Nanobody variants against a bacterial UPF0033 domain-containing protein

The site on this bacterial UPF0033 domain-containing protein posed a problem of mixed chemistry. Nonpolar side chains lay among glutamines and charged residues, spread over a helix, strands and glycine-rich loops, so a binder had to cover greasy surface while accommodating polar groups that would otherwise face water. None of these binders was made or assayed; their structures and binding effects are computed predictions.

Target sequence: MSEATVKEVLDITGDTCPITFVKTKIKLEQLEPGEVLEVILRGGEPLQNVPRSVKSEGHQVLKLEQLGDGRYKLLIRRGAD

Starting nanobody (VHH): EVQLVESGGGVVQPGGSLRLSCAASGFTYPPVNSYWYRQAAGIERELIASIDILDNTYYVDSVKGRFTISRDNSENTMYLQMNSLRAEDTGLYYCAKLVFVYNEEYGDLDIYHYWGQGTLVTVSS

Numbering is sequential along each chain and follows no antibody scheme. In the starting model, the nanobody's CDR1 loop sat near the beginning of the target helix, CDR2 lay by target Gln66 and the loop after it, and CDR3 spanned the helix and a neighbouring strand. Each mutant was built on the incumbent, the best binder so far, and compared with it. Swaps were carried forward only where stated.

Leu98Ala, in CDR3, was predicted to be strongly deleterious. The leucine had rested against target Leu47 in the helix, and with alanine the nanobody could not be placed reliably. Cutting the side chain to a methyl group probably removed nonpolar contact that helped seat the loop.

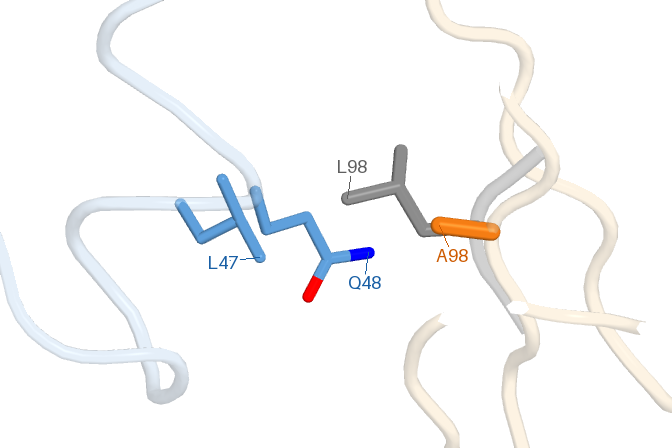
Leu98Ala laid onto the incumbent's pose, with the old side chain gray, the new one orange, and target Leu47 and Gln48 blue. Dashes in these pictures mark polar contacts in a single prediction; only those that persist from model to model count as bonds in the text.

Ile111Val, also in CDR3, came out behind in the prediction. Isoleucine had lain against target Pro51 and Lys55, whereas the valine mutant had no dependable binding geometry. Valine keeps the branching but is a carbon smaller, so full coverage of this part of the helix may have mattered.

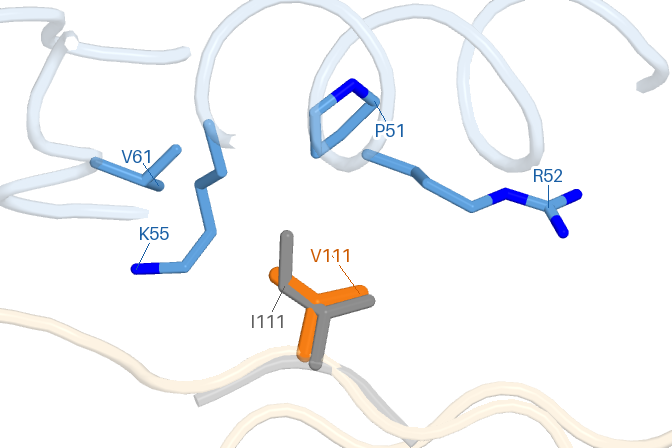
Ile111Val beside target Pro51, Arg52, Lys55 and Val61.

Leu54Phe in CDR2, combined with Leu98Phe and Phe100Arg in CDR3, fell far behind in the prediction. Binder Leu54 had touched target Gln66 and Gly68, binder Leu98 had met target Leu47, and binder Phe100 had covered target Pro51 and Leu64. The mutant's placement was uncertain. Crowding by the new rings or a charge on nonpolar surface could have been responsible, but the swaps were not separated.

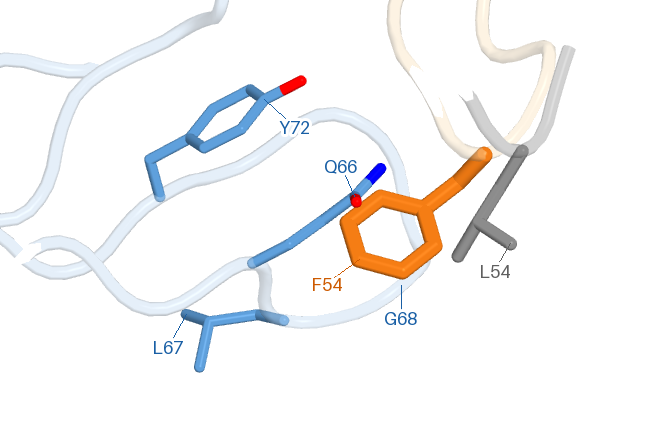
Leu54Phe laid onto the incumbent's pose, near target Gln66, Leu67, Gly68 and Tyr72.

The CDR1 swap Tyr35Ser was predicted to be strongly beneficial, and this mutant became the incumbent. Tyrosine had hydrogen-bonded to the backbone of target Gly43 and Gly44 and pressed against Gly44 and Gln48; serine only grazed Gln48. Binder Asn33 traded its bond to the target Gly43 backbone for one to Gln48, while binder Val32 lost a backbone bond to target Tyr72. These contacts alone did not explain so large a gain. Possibly the ring had crowded the target's glycine loop at a cost its hydrogen bonds could not repay.

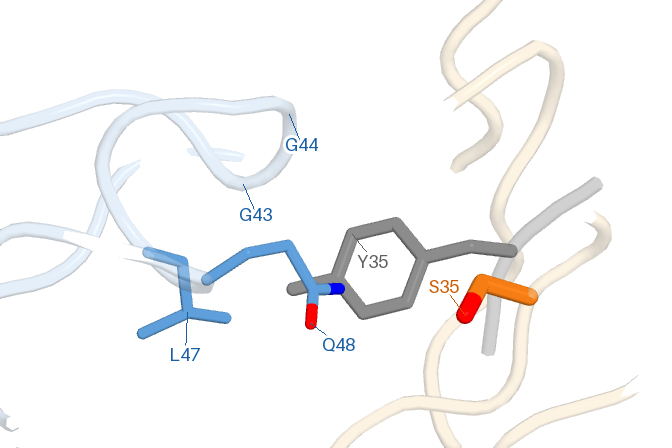
Tyr35Ser with target Gly43, Gly44, Leu47 and Gln48.

With Asn56Ser in CDR2, the design came out far behind in the prediction. Asparagine had leaned on target Gly70, but serine found no lasting partner. Hydrogen bonds from binder Tyr37 to target Gln48 and from binder Asp52 to target Gln66 also disappeared, suggesting that the shorter side chain loosened the fit beyond its own position.

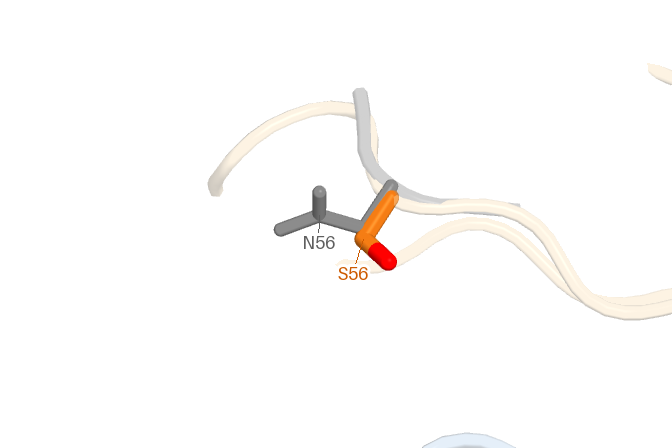
Asn56Ser, with the incumbent laid onto the mutant's pose and no target residue near enough to draw.

Together, Leu54Ile in CDR2 and Leu98Val and Phe100Thr in CDR3 were predicted to be deleterious. Isoleucine let go of target Gln66 and Gly68, valine still reached target Leu47, and threonine kept target Leu64 but lost Pro51. The nanobody shifted, and its Asn33 bonded to target Gln66 and Tyr72 instead of Gln48. The smaller CDR3 side chains may have held the helix less well, though no single swap could be blamed.

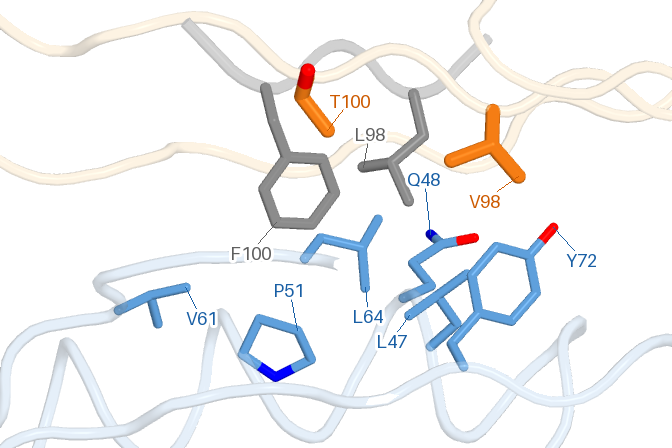
Phe100Thr and Leu98Val among target Leu47, Gln48, Pro51, Val61, Leu64 and Tyr72.

A mutant carrying Asp52Ser and Tyr58His in CDR2 and His113Asp in CDR3 landed far behind in the prediction. Ser52 kept the hydrogen bond to target Gln66 but not the one to Tyr72, and His58 touched target Gly43 where tyrosine had touched Gly44. Asp113 formed a salt bridge with target Arg52, replacing histidine's hydrogen bond to that residue and its packing against Gln48 and Arg52. The new charge pair apparently could not offset the combined losses.

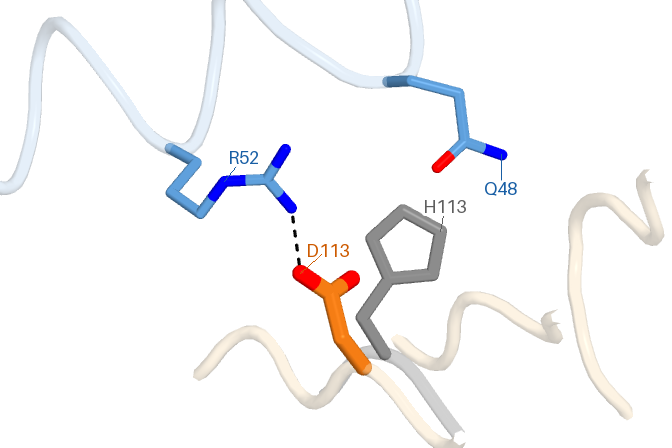
His113Asp beside target Gln48 and Arg52.

For Asp108Ser in CDR3, the predicted effect was strongly deleterious. Aspartate had formed a salt bridge with target Lys55 and rested on Gln60; with serine, no trustworthy arrangement of the complex emerged. A neutral hydroxyl cannot balance a lysine's charge, which was a likely reason for the drop.

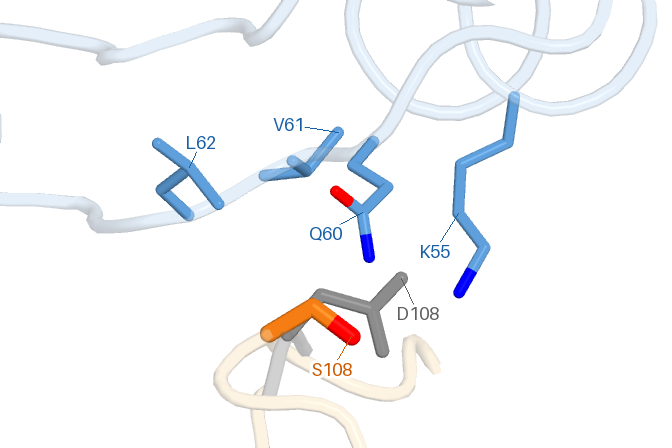
Asp108Ser with target Lys55, Gln60, Val61 and Leu62.

Asn33Ser in CDR1 came out ahead in the prediction and joined Tyr35Ser in the incumbent. Serine gave up asparagine's contact with target Leu47 but preserved the hydrogen bond to Gln48. Binder Ser35 now bonded to that glutamine too, and binder Asp108 to target Gln60. The benefit may have come from better polar pairing by other residues more than from small size itself.

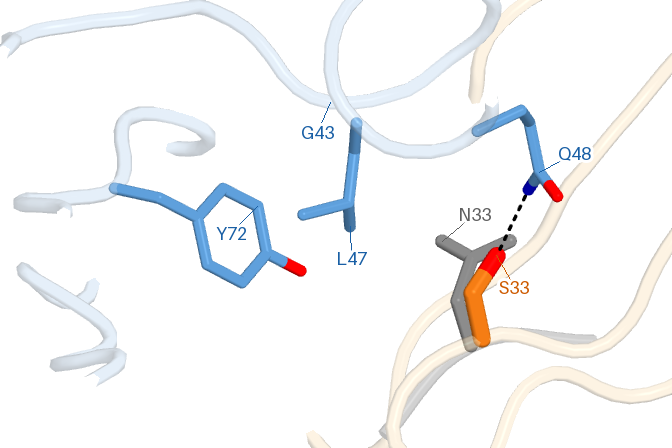
Asn33Ser near target Gly43, Leu47, Gln48 and Tyr72.

Taken alone, His113Asp was predicted to be strongly deleterious. In this incumbent the histidine hydrogen-bonded to target Gln48, and aspartate again paired with target Arg52 instead. Binder Asp52 also lost its bond to target Gln66. A carboxylate is costly to strip of water, and the salt bridge probably did not make up for that and for leaving Gln48.

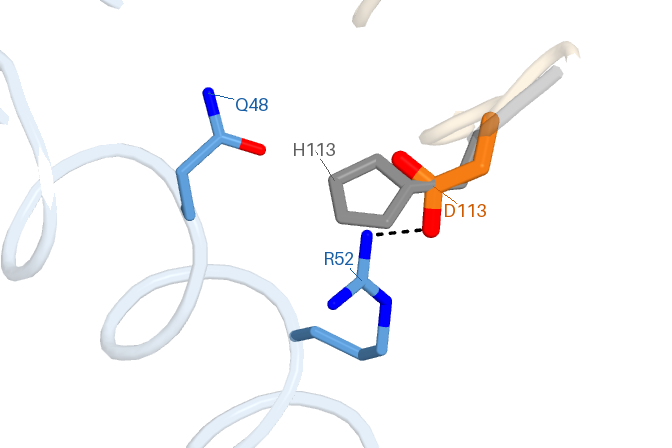
His113Asp with target Gln48 and Arg52.

The CDR3 combination of Asp108Ala, Ile111Tyr and His113Asn came out far behind in the prediction. The original residues had engaged target Lys55 and Gln60, Pro51 and Lys55, and Gln48, respectively, and their replacements gave no reliable model of the complex. Losing the charge at binder position 108 could have sufficed, judging by Asp108Ser, so little could be concluded about the other swaps.

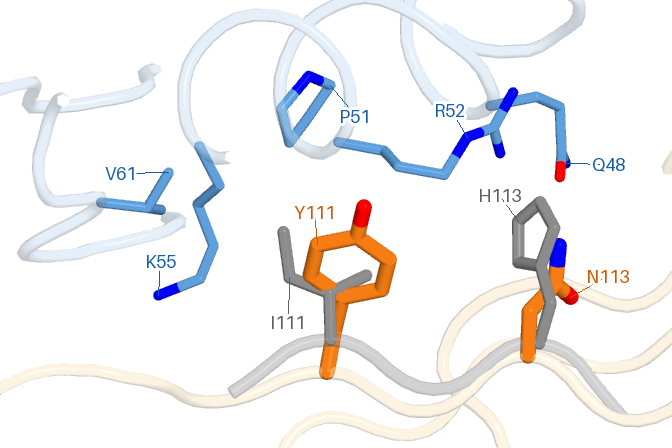
Ile111Tyr and His113Asn laid onto the incumbent's pose, by target Gln48, Pro51, Arg52, Lys55 and Val61.

Asp52Ser by itself was predicted to be deleterious. The CDR2 aspartate had hydrogen-bonded to target Gln66 and Tyr72, which serine merely brushed. A forked carboxylate can accept bonds from both partners at once, and serine seemed too short to bridge them.

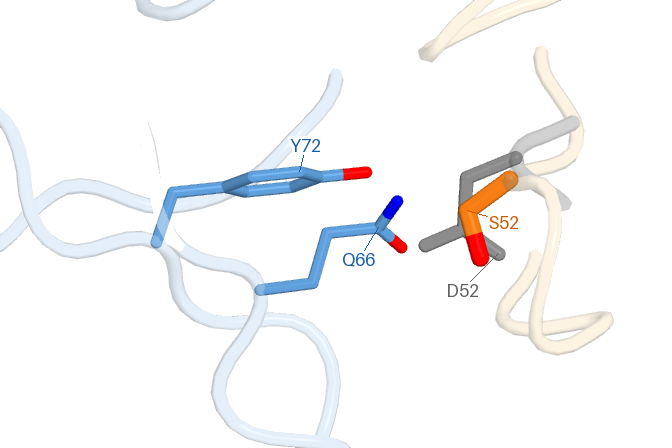
Asp52Ser next to target Gln66 and Tyr72.

Asp108Val put the design far behind in the prediction. Valine still lay against target Gln60 but lost the hydrogen bond to it and the salt bridge to Lys55. Binder Asp110 took over pairing with that lysine, while binder Ile111 lost contact with it. This suggested that the exact placement of the acid mattered, beyond having a negative charge nearby.

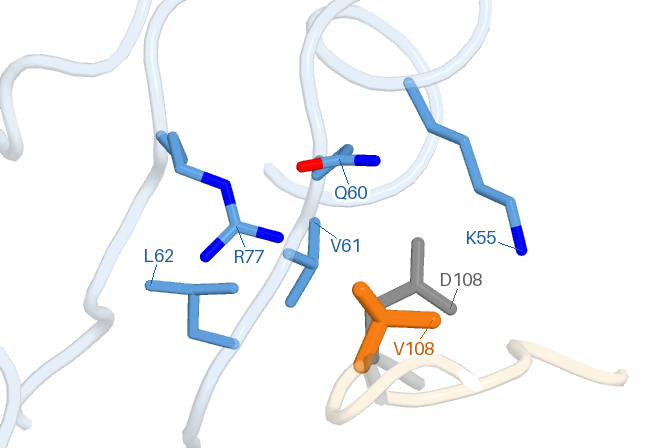
Asp108Val among target Lys55, Gln60, Val61, Leu62 and Arg77.

Ser50Thr and Leu54Ile in CDR2, with Asp110Glu in CDR3, were jointly predicted to be deleterious. Threonine made fuller contact with target Gly44 than serine had, isoleucine retained target Gln66 and Gly68, and glutamate lost aspartate's faint contact with target Lys55. The bond from binder Tyr37 to target Gln48 also vanished. None of these changes clearly accounted for the result.

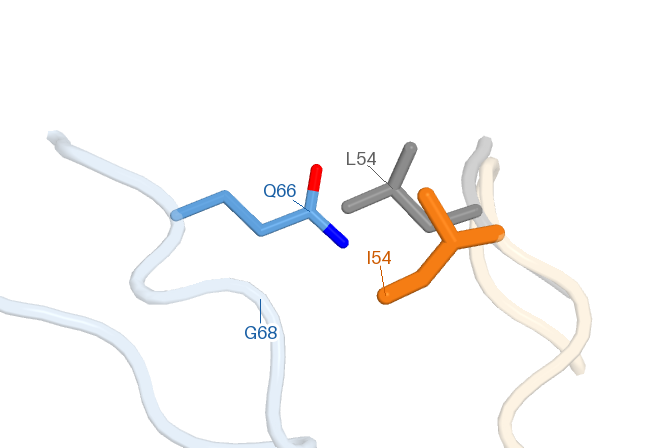
Leu54Ile beside target Gln66 and Gly68.

Ser33Met in CDR1, Ile53Thr in CDR2 and Leu109Tyr in CDR3 together came out ahead in the prediction, and all passed into the incumbent. Methionine exchanged serine's hydrogen bond for packing across target Gly43, Gly44, Leu47 and Gln48. Threonine hydrogen-bonded to target Gln66, which isoleucine had scarcely reached. Tyrosine kept leucine's backbone bonds to target Lys55 and Val61 and its contact with Val61, Leu62 and Lys63. Elsewhere, binder Asp110 gained a salt bridge to target Lys55. The flexible methionine and the threonine hydroxyl were plausible contributors, but the credit belonged to the set.

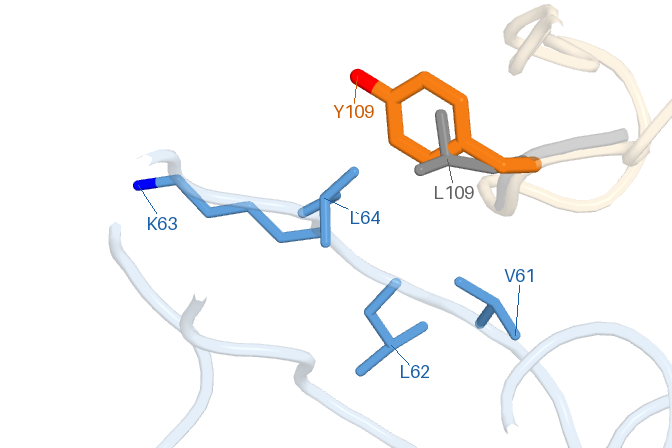
Leu109Tyr alongside target Val61, Leu62, Lys63 and Leu64.

Asn56Asp in CDR2 was predicted to be deleterious. Aspartate kept asparagine's contact with target Gly70 and added a hydrogen bond to its backbone. However, binder Met33 and Tyr58 lost touch with target Gly43, and binder Leu54 with target Gly68. Those losses, or a negative charge close to target Asp69, may have outweighed the new bond.

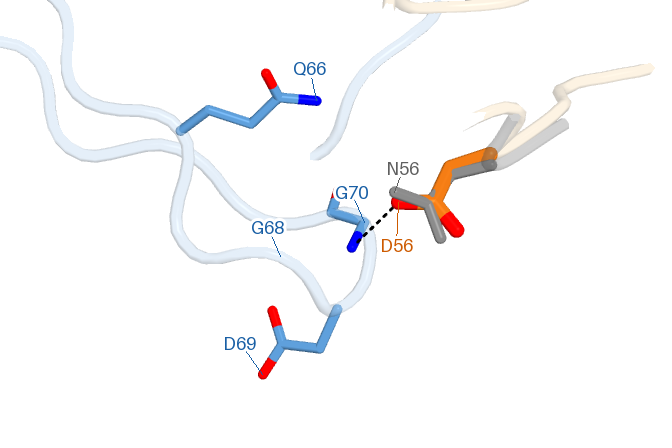
Asn56Asp with target Gln66, Gly68, Asp69 and Gly70.

The best design overall differed from the start by Asn33Met, Tyr35Ser, Ile53Thr and Leu109Tyr. It came out far ahead of the start in the prediction, with a confidently modelled interface.

Final sequence: EVQLVESGGGVVQPGGSLRLSCAASGFTYPPVMSSWYRQAAGIERELIASIDTLDNTYYVDSVKGRFTISRDNSENTMYLQMNSLRAEDTGLYYCAKLVFVYNEEYGDYDIYHYWGQGTLVTVSS

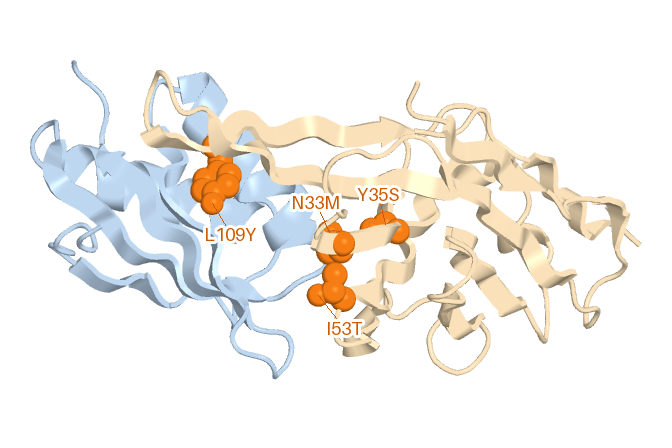
The whole final complex, with the target pale blue, the binder pale orange and the side chains that differ from the start as orange spheres.

Across the target's helix and adjacent strand, the predictions favored substantial nonpolar side chains in CDR3: Leu98 on target Leu47, and Phe100 and Ile111 around target Pro51 and Val61. Binder position 109 held the strand through its backbone with either leucine or tyrosine. Around this patch, the favored polar pairings were binder Asp108 with target Lys55, binder Asp52 with target Gln66 and Tyr72, and binder His113 and framework Tyr37 with target Gln48. By the target's loops, the models preferred a small residue at binder position 35 and neutral asparagine at 56, while Met33 and Thr53 were supported only in combination with Tyr109.

The predictions disfavored tyrosine at binder position 35, shorter side chains at 52, 56, 98 or 111, loss of the acid at 108, and a new acid at 56 or 113. An added hydrogen bond or salt bridge was no assurance of better predicted binding when existing contacts were lost with it.